# Nanobody mutations against holo-[acyl-carrier-protein] synthase

The target is holo-[acyl-carrier-protein] synthase from Dehalococcoides mccartyi.

Target sequence: MLYTGTDIIEIRRIKAAQARWGKRFLNRIFTPAELSLCKDRLPSLAARFAAKEAVIKALSLPKNQSYSEIETLNLPDGQPSVNLYGQALAKAITLGIKQISVSLSHCREYAIAMVVAQD

Starting nanobody, numbered sequentially along the chain: EVKLVESGGGLVQPGGSLRLSCAASGSISDFFVMGWYRQTPGKQRDLVADIMGYDDPDYGDSVKGRFTISRDNTKNTVYLQMNSLKPEDTAVYYCYGYLLLSGEYWGQGTQVTVSS

The predicted pose of the binder on its target:
Amino acid sequence: MLYTGTDIIEIRRIKAAQARWGKRFLNRIFTPAELSLCKDRLPSLAARFAAKEAVIKALSLPKNQSYSEIETLNLPDGQPSVNLYGQALAKAITLGIKQISVSLSHCREYAIAMVVAQD
Amino acid sequence: EVKLVESGGGLVQPGGSLRLSCAASGSISDFFVMGWYRQTPGKQRDLVADIMGYDDPDYGDSVKGRFTISRDNTKNTVYLQMNSLKPEDTAVYYCYGYLLLSGEYWGQGTQVTVSS
Repeated sequence: MLYTGTDIIEIRRIKAAQARWGKRFLNRIFTPAELSLCKDRLPSLAARFAAKEAVIKALSLPKNQSYSEIETLNLPDGQPSVNLYGQALAKAITLGIKQISVSLSHCREYAIAMVVAQD
Repeated sequence: EVKLVESGGGLVQPGGSLRLSCAASGSISDFFVMGWYRQTPGKQRDLVADIMGYDDPDYGDSVKGRFTISRDNTKNTVYLQMNSLKPEDTAVYYCYGYLLLSGEYWGQGTQVTVSS
């Protein structure tokens, strides 16, 4: 069975939230590893936010799902890779998910993520 | 259409308490932040309290220790418990919500008057 999710976000939405709430926003949405990887690059942060939303859709996670339990980092070759923790991980185990693949892209104004999970 | 509807305002004596409620109507994504601002005539809206998610509250300096904000996920509602009210708390209180994908939403406001 394939479970799919996609999400697109305006990069300016991430910029506005960061400007308004600063580290309070960043620390709630992103893991320390994601912040270390992306630093201040808004397109990279926005793509990882879109990846969290895409995973939520693919696994049918609840609307109040903690974003920090869905983490997108890079493999050594630079390929993005999703790690799950907590309730997101528990749901993936319940569904029998064996593999999650993610692809990220952005342009000047938008970031997008696509997720495919396979049991 | 997303709407925020406040209730619970009114007239109260100094030292009294009120509980404001704000219900979000419509089928909506989970608000990233919900909260309360207040405005007196001739001044800008000031933060009273907000809550990021369900467990990260923040308070304006003048209300810390007297006001408590909370959210009910099952009712899509934010609450403000206001204790030890003072005349300077008199204002119009506005419910506020922020959706990451679509931005800010504001209620119509509810009057709170603290007077003898």

All structures and binding effects here are computational predictions, not experimental measurements.

## S27A + Y98M

At first pass, S27A + Y98M seems binding-neutral in the prediction, so the starting design remains the reference, the best design so far. In the binder's CDR3, Met98 lies against target Trp21 just as Tyr98 does, suggesting that this contact does not require a ring. Ala27 in CDR1 only grazes target Lys63.

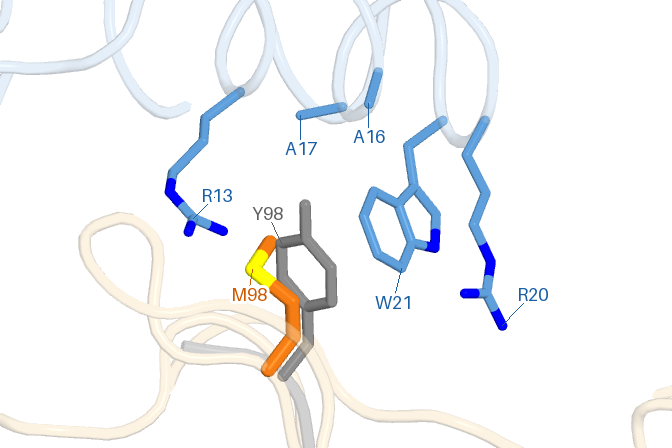
Y98M near target Ala17, Arg20 and Trp21, with the old side chain gray, the new one orange and target residues blue. These views use one predicted model apiece and draw its polar contacts as dashes; the description keeps to bonds found in a majority of the models.

## L101K + S102R

Next to the reference, the L101K + S102R candidate is predicted to bind better. In CDR3, Lys101 keeps leucine's contacts with target Ile9 and Arg13 and adds a salt bridge to target Asp7, though it nears the like-charged target Lys57. Arg102 adds a backbone hydrogen bond to target Arg13. Either mutation could be responsible, and both enter the new reference.

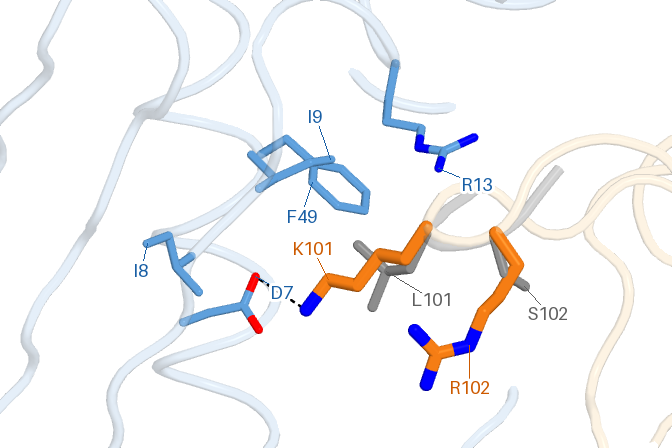
L101K + S102R with target Asp7, Ile9 and Arg13.

## V33A + D56Y

With V33A + D56Y, the modelled complex seems far more loosely bound. Tyr56 in CDR2 keeps a backbone hydrogen bond to target Arg24 but loses aspartate's salt bridge, and binder Asp58 forms one instead. Ala33 still touches target Trp21, with less nonpolar surface than valine. Both changes could contribute, and neither is kept.

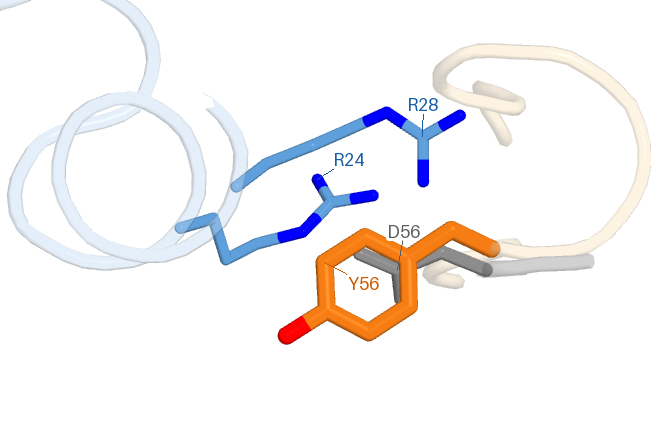
D56Y with target Arg24 and Arg28.

## I51W + Y96A

The prediction for I51W + Y96A is a large loss of binding. Binder Tyr96 hydrogen-bonds to target Arg20 and rests against it and Trp21, whereas alanine makes no lasting contact. Binder Tyr37 and Asp56 also lose their bonds to target Arg20 and Arg24, respectively. Trp51 hardly reaches the target, but its bulk may disturb CDR2.

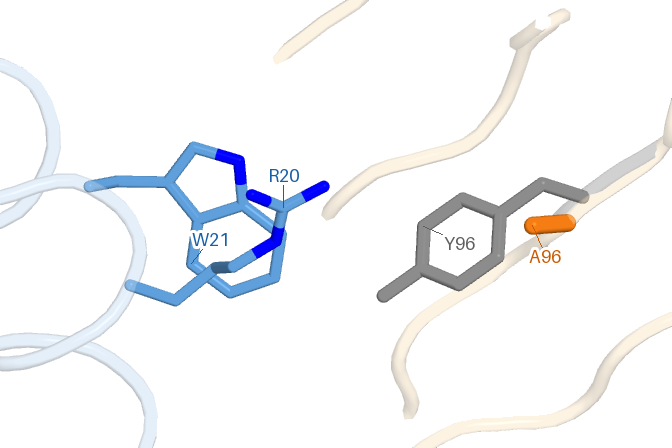
Y96A with target Arg20 and Trp21.

## G53N + Y54W

Compared with the reference, G53N + Y54W is expected to bind worse. Both CDR2 residues engage target Arg28, Asn53 through a hydrogen bond and Trp54 through its ring. However, binder Asp55 loses its salt bridge to that arginine, and binder Met52 leaves target Phe25 and Arg28. The new contacts appear to displace more useful ones.

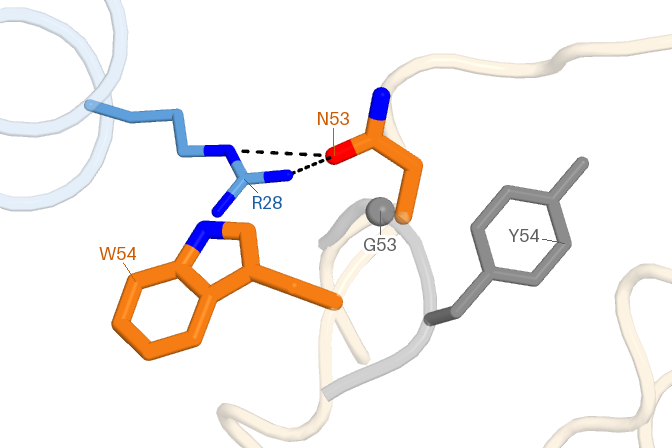
G53N + Y54W with target Arg28.

## F32S + R102S

With F32S + R102S, the predicted complex seems much more loosely bound. Phe32 in CDR1 covers target Phe25, Arg28 and Ile29, a helical patch that small, polar serine scarcely reaches. Ser102 also gives up the backbone hydrogen bond to target Arg13. Losing the ring's buried surface is the likelier cause, although this pair cannot separate the two.

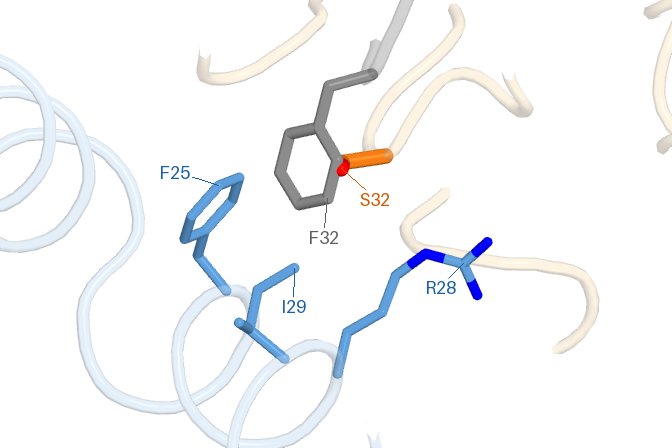
F32S with target Phe25, Arg28 and Ile29.

## K101M + E104S

K101M + E104S seems to hurt predicted binding. Met101 nestles against target Ile9 and Phe49 but cannot pair with target Asp7, while Ser104 gives up glutamate's salt bridge to target Arg20. CDR3 thus loses two charge pairs together, and their separate costs are unknown.

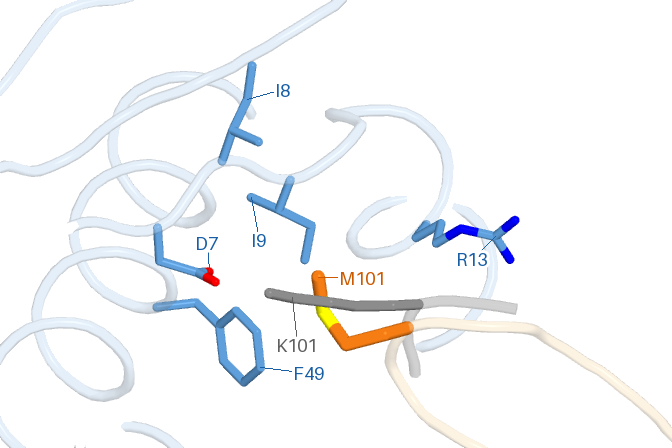
K101M with target Asp7, Ile9, Arg13 and Phe49.

## D56Y + L100A

Next to the reference, D56Y + L100A is computed to bind far worse. Binder Leu100 spans target Phe25 and Phe49, but alanine reaches only Phe49, probably leaving this hydrophobic site underfilled. Tyr56 settles against target Arg28 and again forfeits the salt bridge to target Arg24.

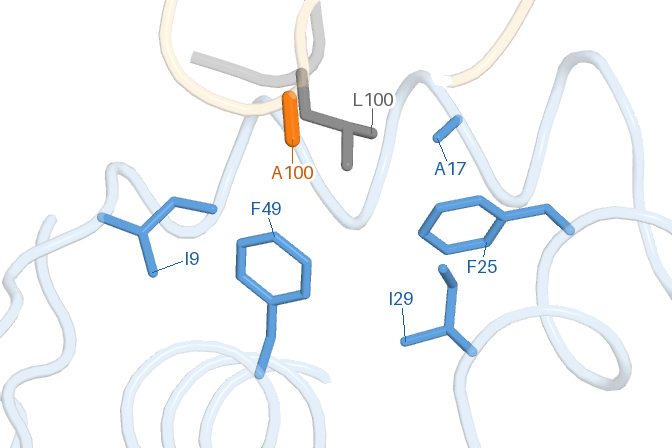
L100A with target Phe25, Ile29 and Phe49.

## Y98L + G103P

With Y98L + G103P, the modelled complex seems more loosely bound. Leu98 still meets target Trp21, and Pro103, like glycine, only brushes target Arg13. The contacts do not explain the loss, though proline may restrict a backbone shape that CDR3 needs.

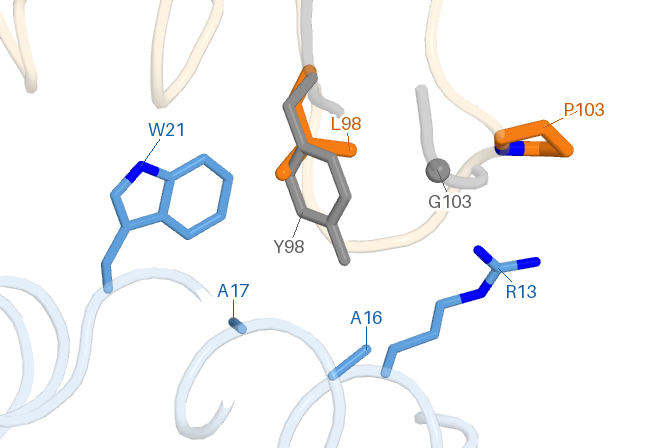
Y98L + G103P with target Arg13, Ala17 and Trp21.

## I51L + Y98H

I51L + Y98H seems binding-neutral in the model, and the reference is unchanged. His98 preserves the contact with target Trp21, while Leu51 is as peripheral to target Arg24 as isoleucine. Binder position 98 again appears to tolerate another sizeable side chain.

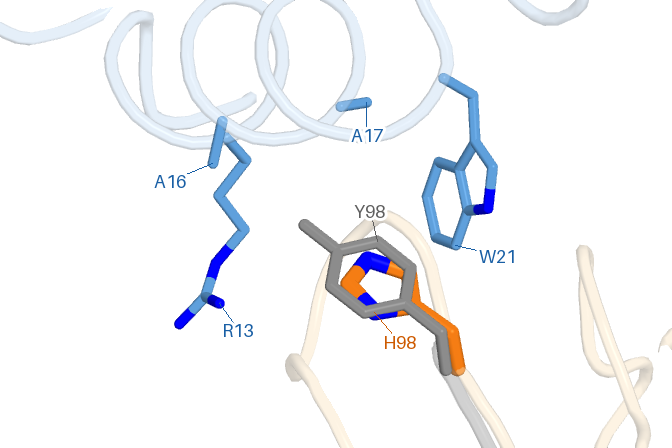
Y98H with target Ala16, Ala17 and Trp21.

## V33I + K101M

Against the reference, V33I + K101M is predicted to bind worse. Ile33 keeps valine's contact with target Trp21. Met101 holds on to target Ile9 and Arg13 but lacks the salt bridge to target Asp7. Methionine has now appeared in two weaker candidates, each with a second mutation that could be responsible.

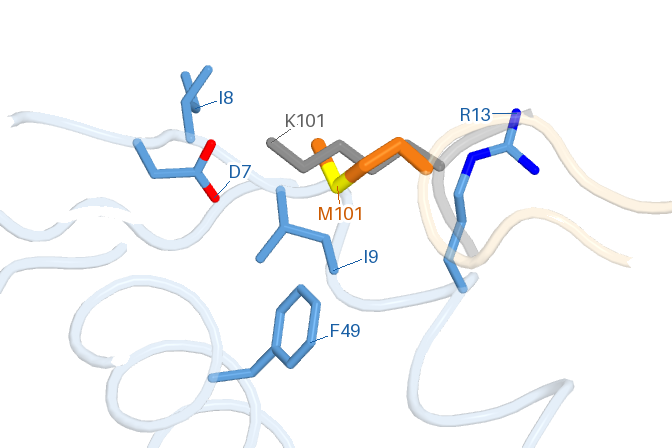
K101M with target Asp7, Ile9 and Arg13.

## I51H + D56Y

With I51H + D56Y, the computed complex seems less tightly bound. Tyr56 now only skims target Arg24, and His51 has no stable contact. Binder Asp55 and Met52 also lose their hold on target Arg28. Binder Asp58 pairs with target Arg24, as in every D56Y candidate, yet apparently does not compensate.

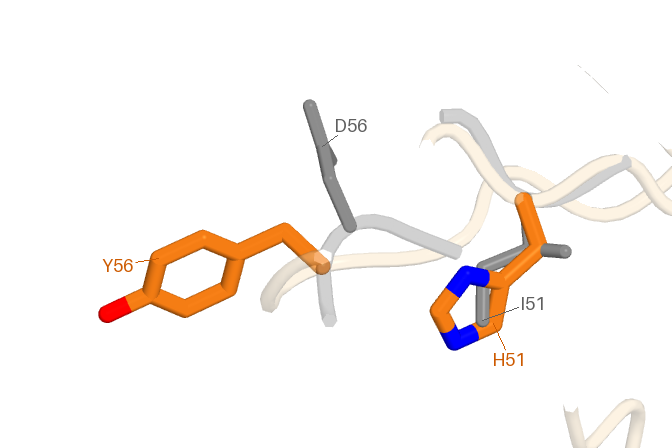
I51H + D56Y with the old binder laid onto the new pose, where no target residue is close enough to be drawn.

## D58K + L100I

D58K + L100I seems to help predicted binding. In CDR2, Lys58 lies along target Arg24, which aspartate hardly touches, presumably using its hydrocarbon stem since both residues are positive. Ile100 keeps leucine's contacts with target Phe25 and Phe49.

Binder Tyr98 gains target Ala17, and binder Lys101 is no longer close to target Lys57. In exchange, binder Met52 and Tyr96 lose packing against target Phe25 and Arg20, respectively. A subtle reseating may explain the gain, and both mutations join the reference.

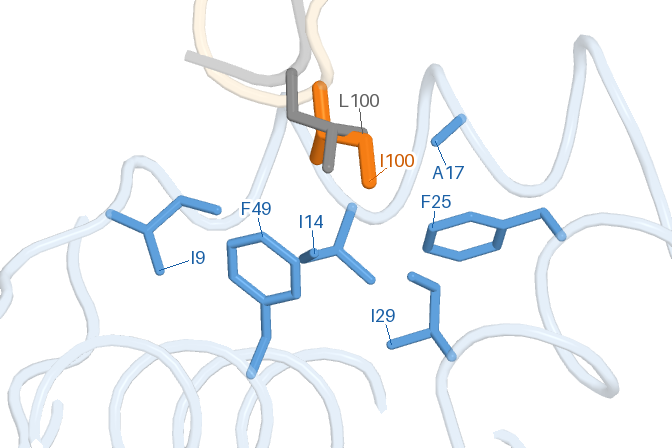
L100I with target Ile14, Phe25 and Phe49.

## D30S + Y98S

Next to this reference, D30S + Y98S is expected to bind worse. Ser98 still touches target Trp21 but loses target Ala17, and binder Arg102 loses its backbone bond to target Arg13. Ser30 in CDR1 gains contact with target Lys63. Serine may be too small at position 98, although D30S could also contribute.

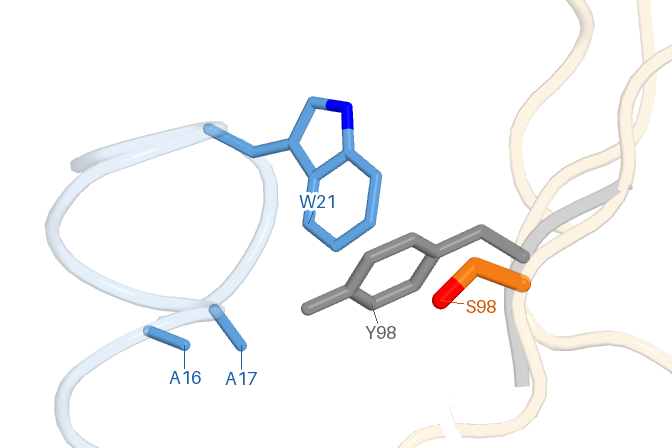
Y98S with target Ala16, Ala17 and Trp21.

## I51L + I100A

With I51L + I100A, the modelled complex seems far more loosely bound. Ala100 again keeps target Phe49 and loses target Phe25, while Leu51 stays at the margin. Because I51L was part of a neutral candidate earlier, the missing hydrophobic bulk at binder position 100 is the probable cause.

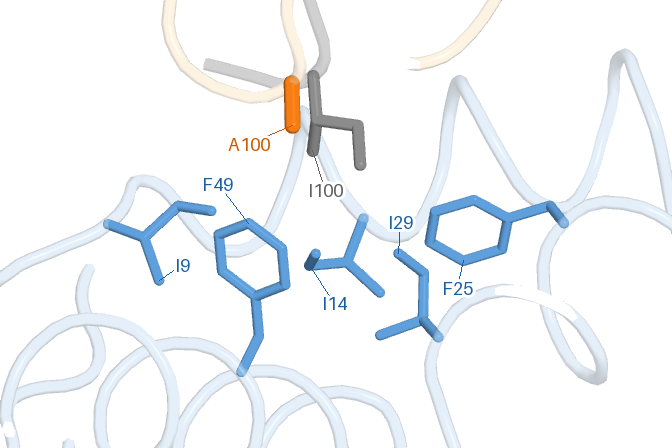
I100A with target Phe25, Ile29 and Phe49.

## G53T + Y98H

G53T + Y98H seems to weaken predicted binding. His98 retains target Trp21 but not target Ala17. Thr53 only grazes target Arg28, which binder Met52 no longer contacts. Histidine was tolerated in the earlier reference, so either the Ala17 contact now matters or CDR2 suffers from losing its flexible glycine.

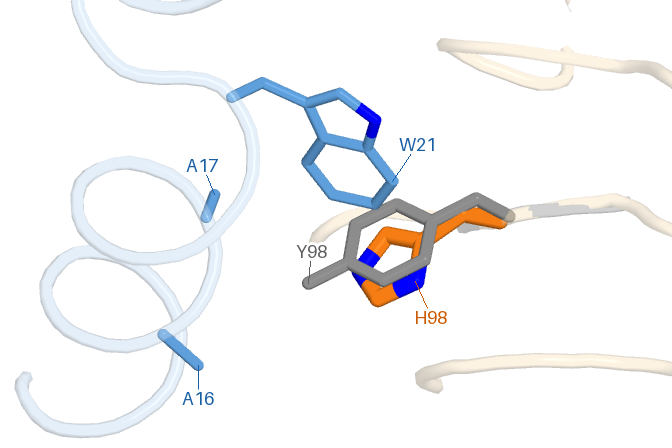
Y98H with target Ala16, Ala17 and Trp21.

## K101Y + R102S

The K101Y + R102S candidate is predicted to bind about as well as the reference, which stays. Tyr101 replaces the salt bridge to target Asp7 with a hydrogen bond and loses a bond to the target Ile8 backbone. It keeps target Ile9 and Phe49 and also reaches target Glu53. Ser102 loses the backbone bond to target Arg13, with no evident net cost.

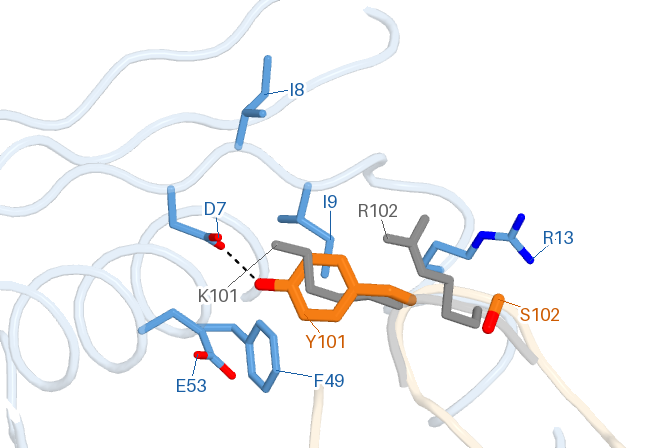
K101Y + R102S with target Asp7, Ile9, Arg13 and Glu53.

## K101L + R102S

With K101L + R102S, the modelled complex seems about as tightly bound, so the reference again stays. Leu101 keeps target Ile9 and the backbone bond to target Arg13 but loses target Asp7, Ile8 and Phe49, while Ser102 barely reaches that arginine. This reverses the earlier favorable pair, so its benefit appears to depend on the surrounding sequence. The contacts do not show why.

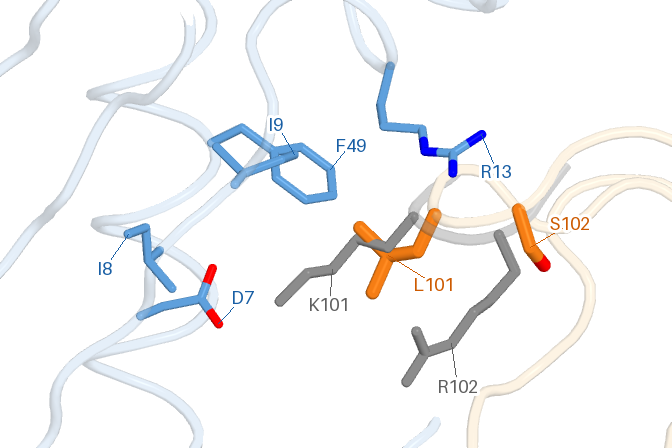
K101L + R102S with target Asp7, Ile9 and Arg13.

## F32I + E104I

F32I + E104I seems to hurt predicted binding. Ile32 keeps target Arg28 and Ile29 but loses the aromatic target residues Trp21 and Phe25. Ile104 cannot form a salt bridge to target Arg20, and binder Asp55 loses its bridge to target Arg28. Both the ring and the charge may matter.

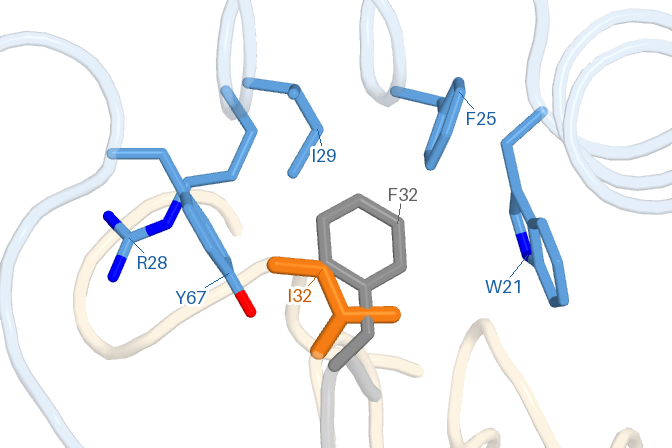
F32I with target Trp21, Phe25, Arg28 and Ile29.

## What this target wants from a binder

The best design carries D58K + L100I + L101K + S102R and is predicted to bind far better than the starting nanobody.

Final sequence: EVKLVESGGGLVQPGGSLRLSCAASGSISDFFVMGWYRQTPGKQRDLVADIMGYDDPKYGDSVKGRFTISRDNTKNTVYLQMNSLKPEDTAVYYCYGYLIKRGEYWGQGTQVTVSS

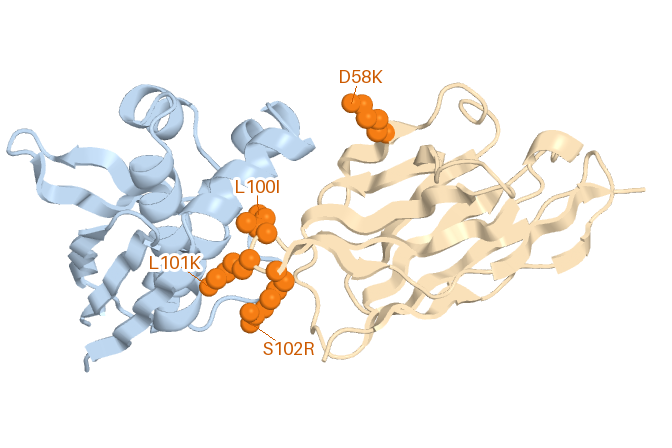
The final complex, with the target pale blue, the binder pale orange and side chains that differ from the start as orange spheres.

The predictions favor substantial nonpolar side chains against the target's Trp21, Phe25, Ile29 and Phe49. Binder Phe32 and Ile100 appear central, supported by Val33, Met52, Tyr96 and Tyr98. Position 98 tolerates methionine or histidine in some settings, but no candidate improves on tyrosine.

Around this patch, they favor acidic binder residues facing the target's arginines: Asp50 and Asp56 for Arg24, Asp55 for Arg28, and Glu104 for Arg20. Binder position 58 accepts lysine beside target Arg24. Binder position 101 suits a side chain that rests against target Ile9, with lysine's bridge to target Asp7 apparently optional once Lys58 and Ile100 are present.

The predictions disfavor candidates that shrink binder positions 32, 96 or 100, remove the charge at 56 or 104, place methionine at 101, or replace Gly53 or Gly103. Because all mutations were made in pairs, these preferences remain inferences, strongest where the same kind of change recurs with different partners.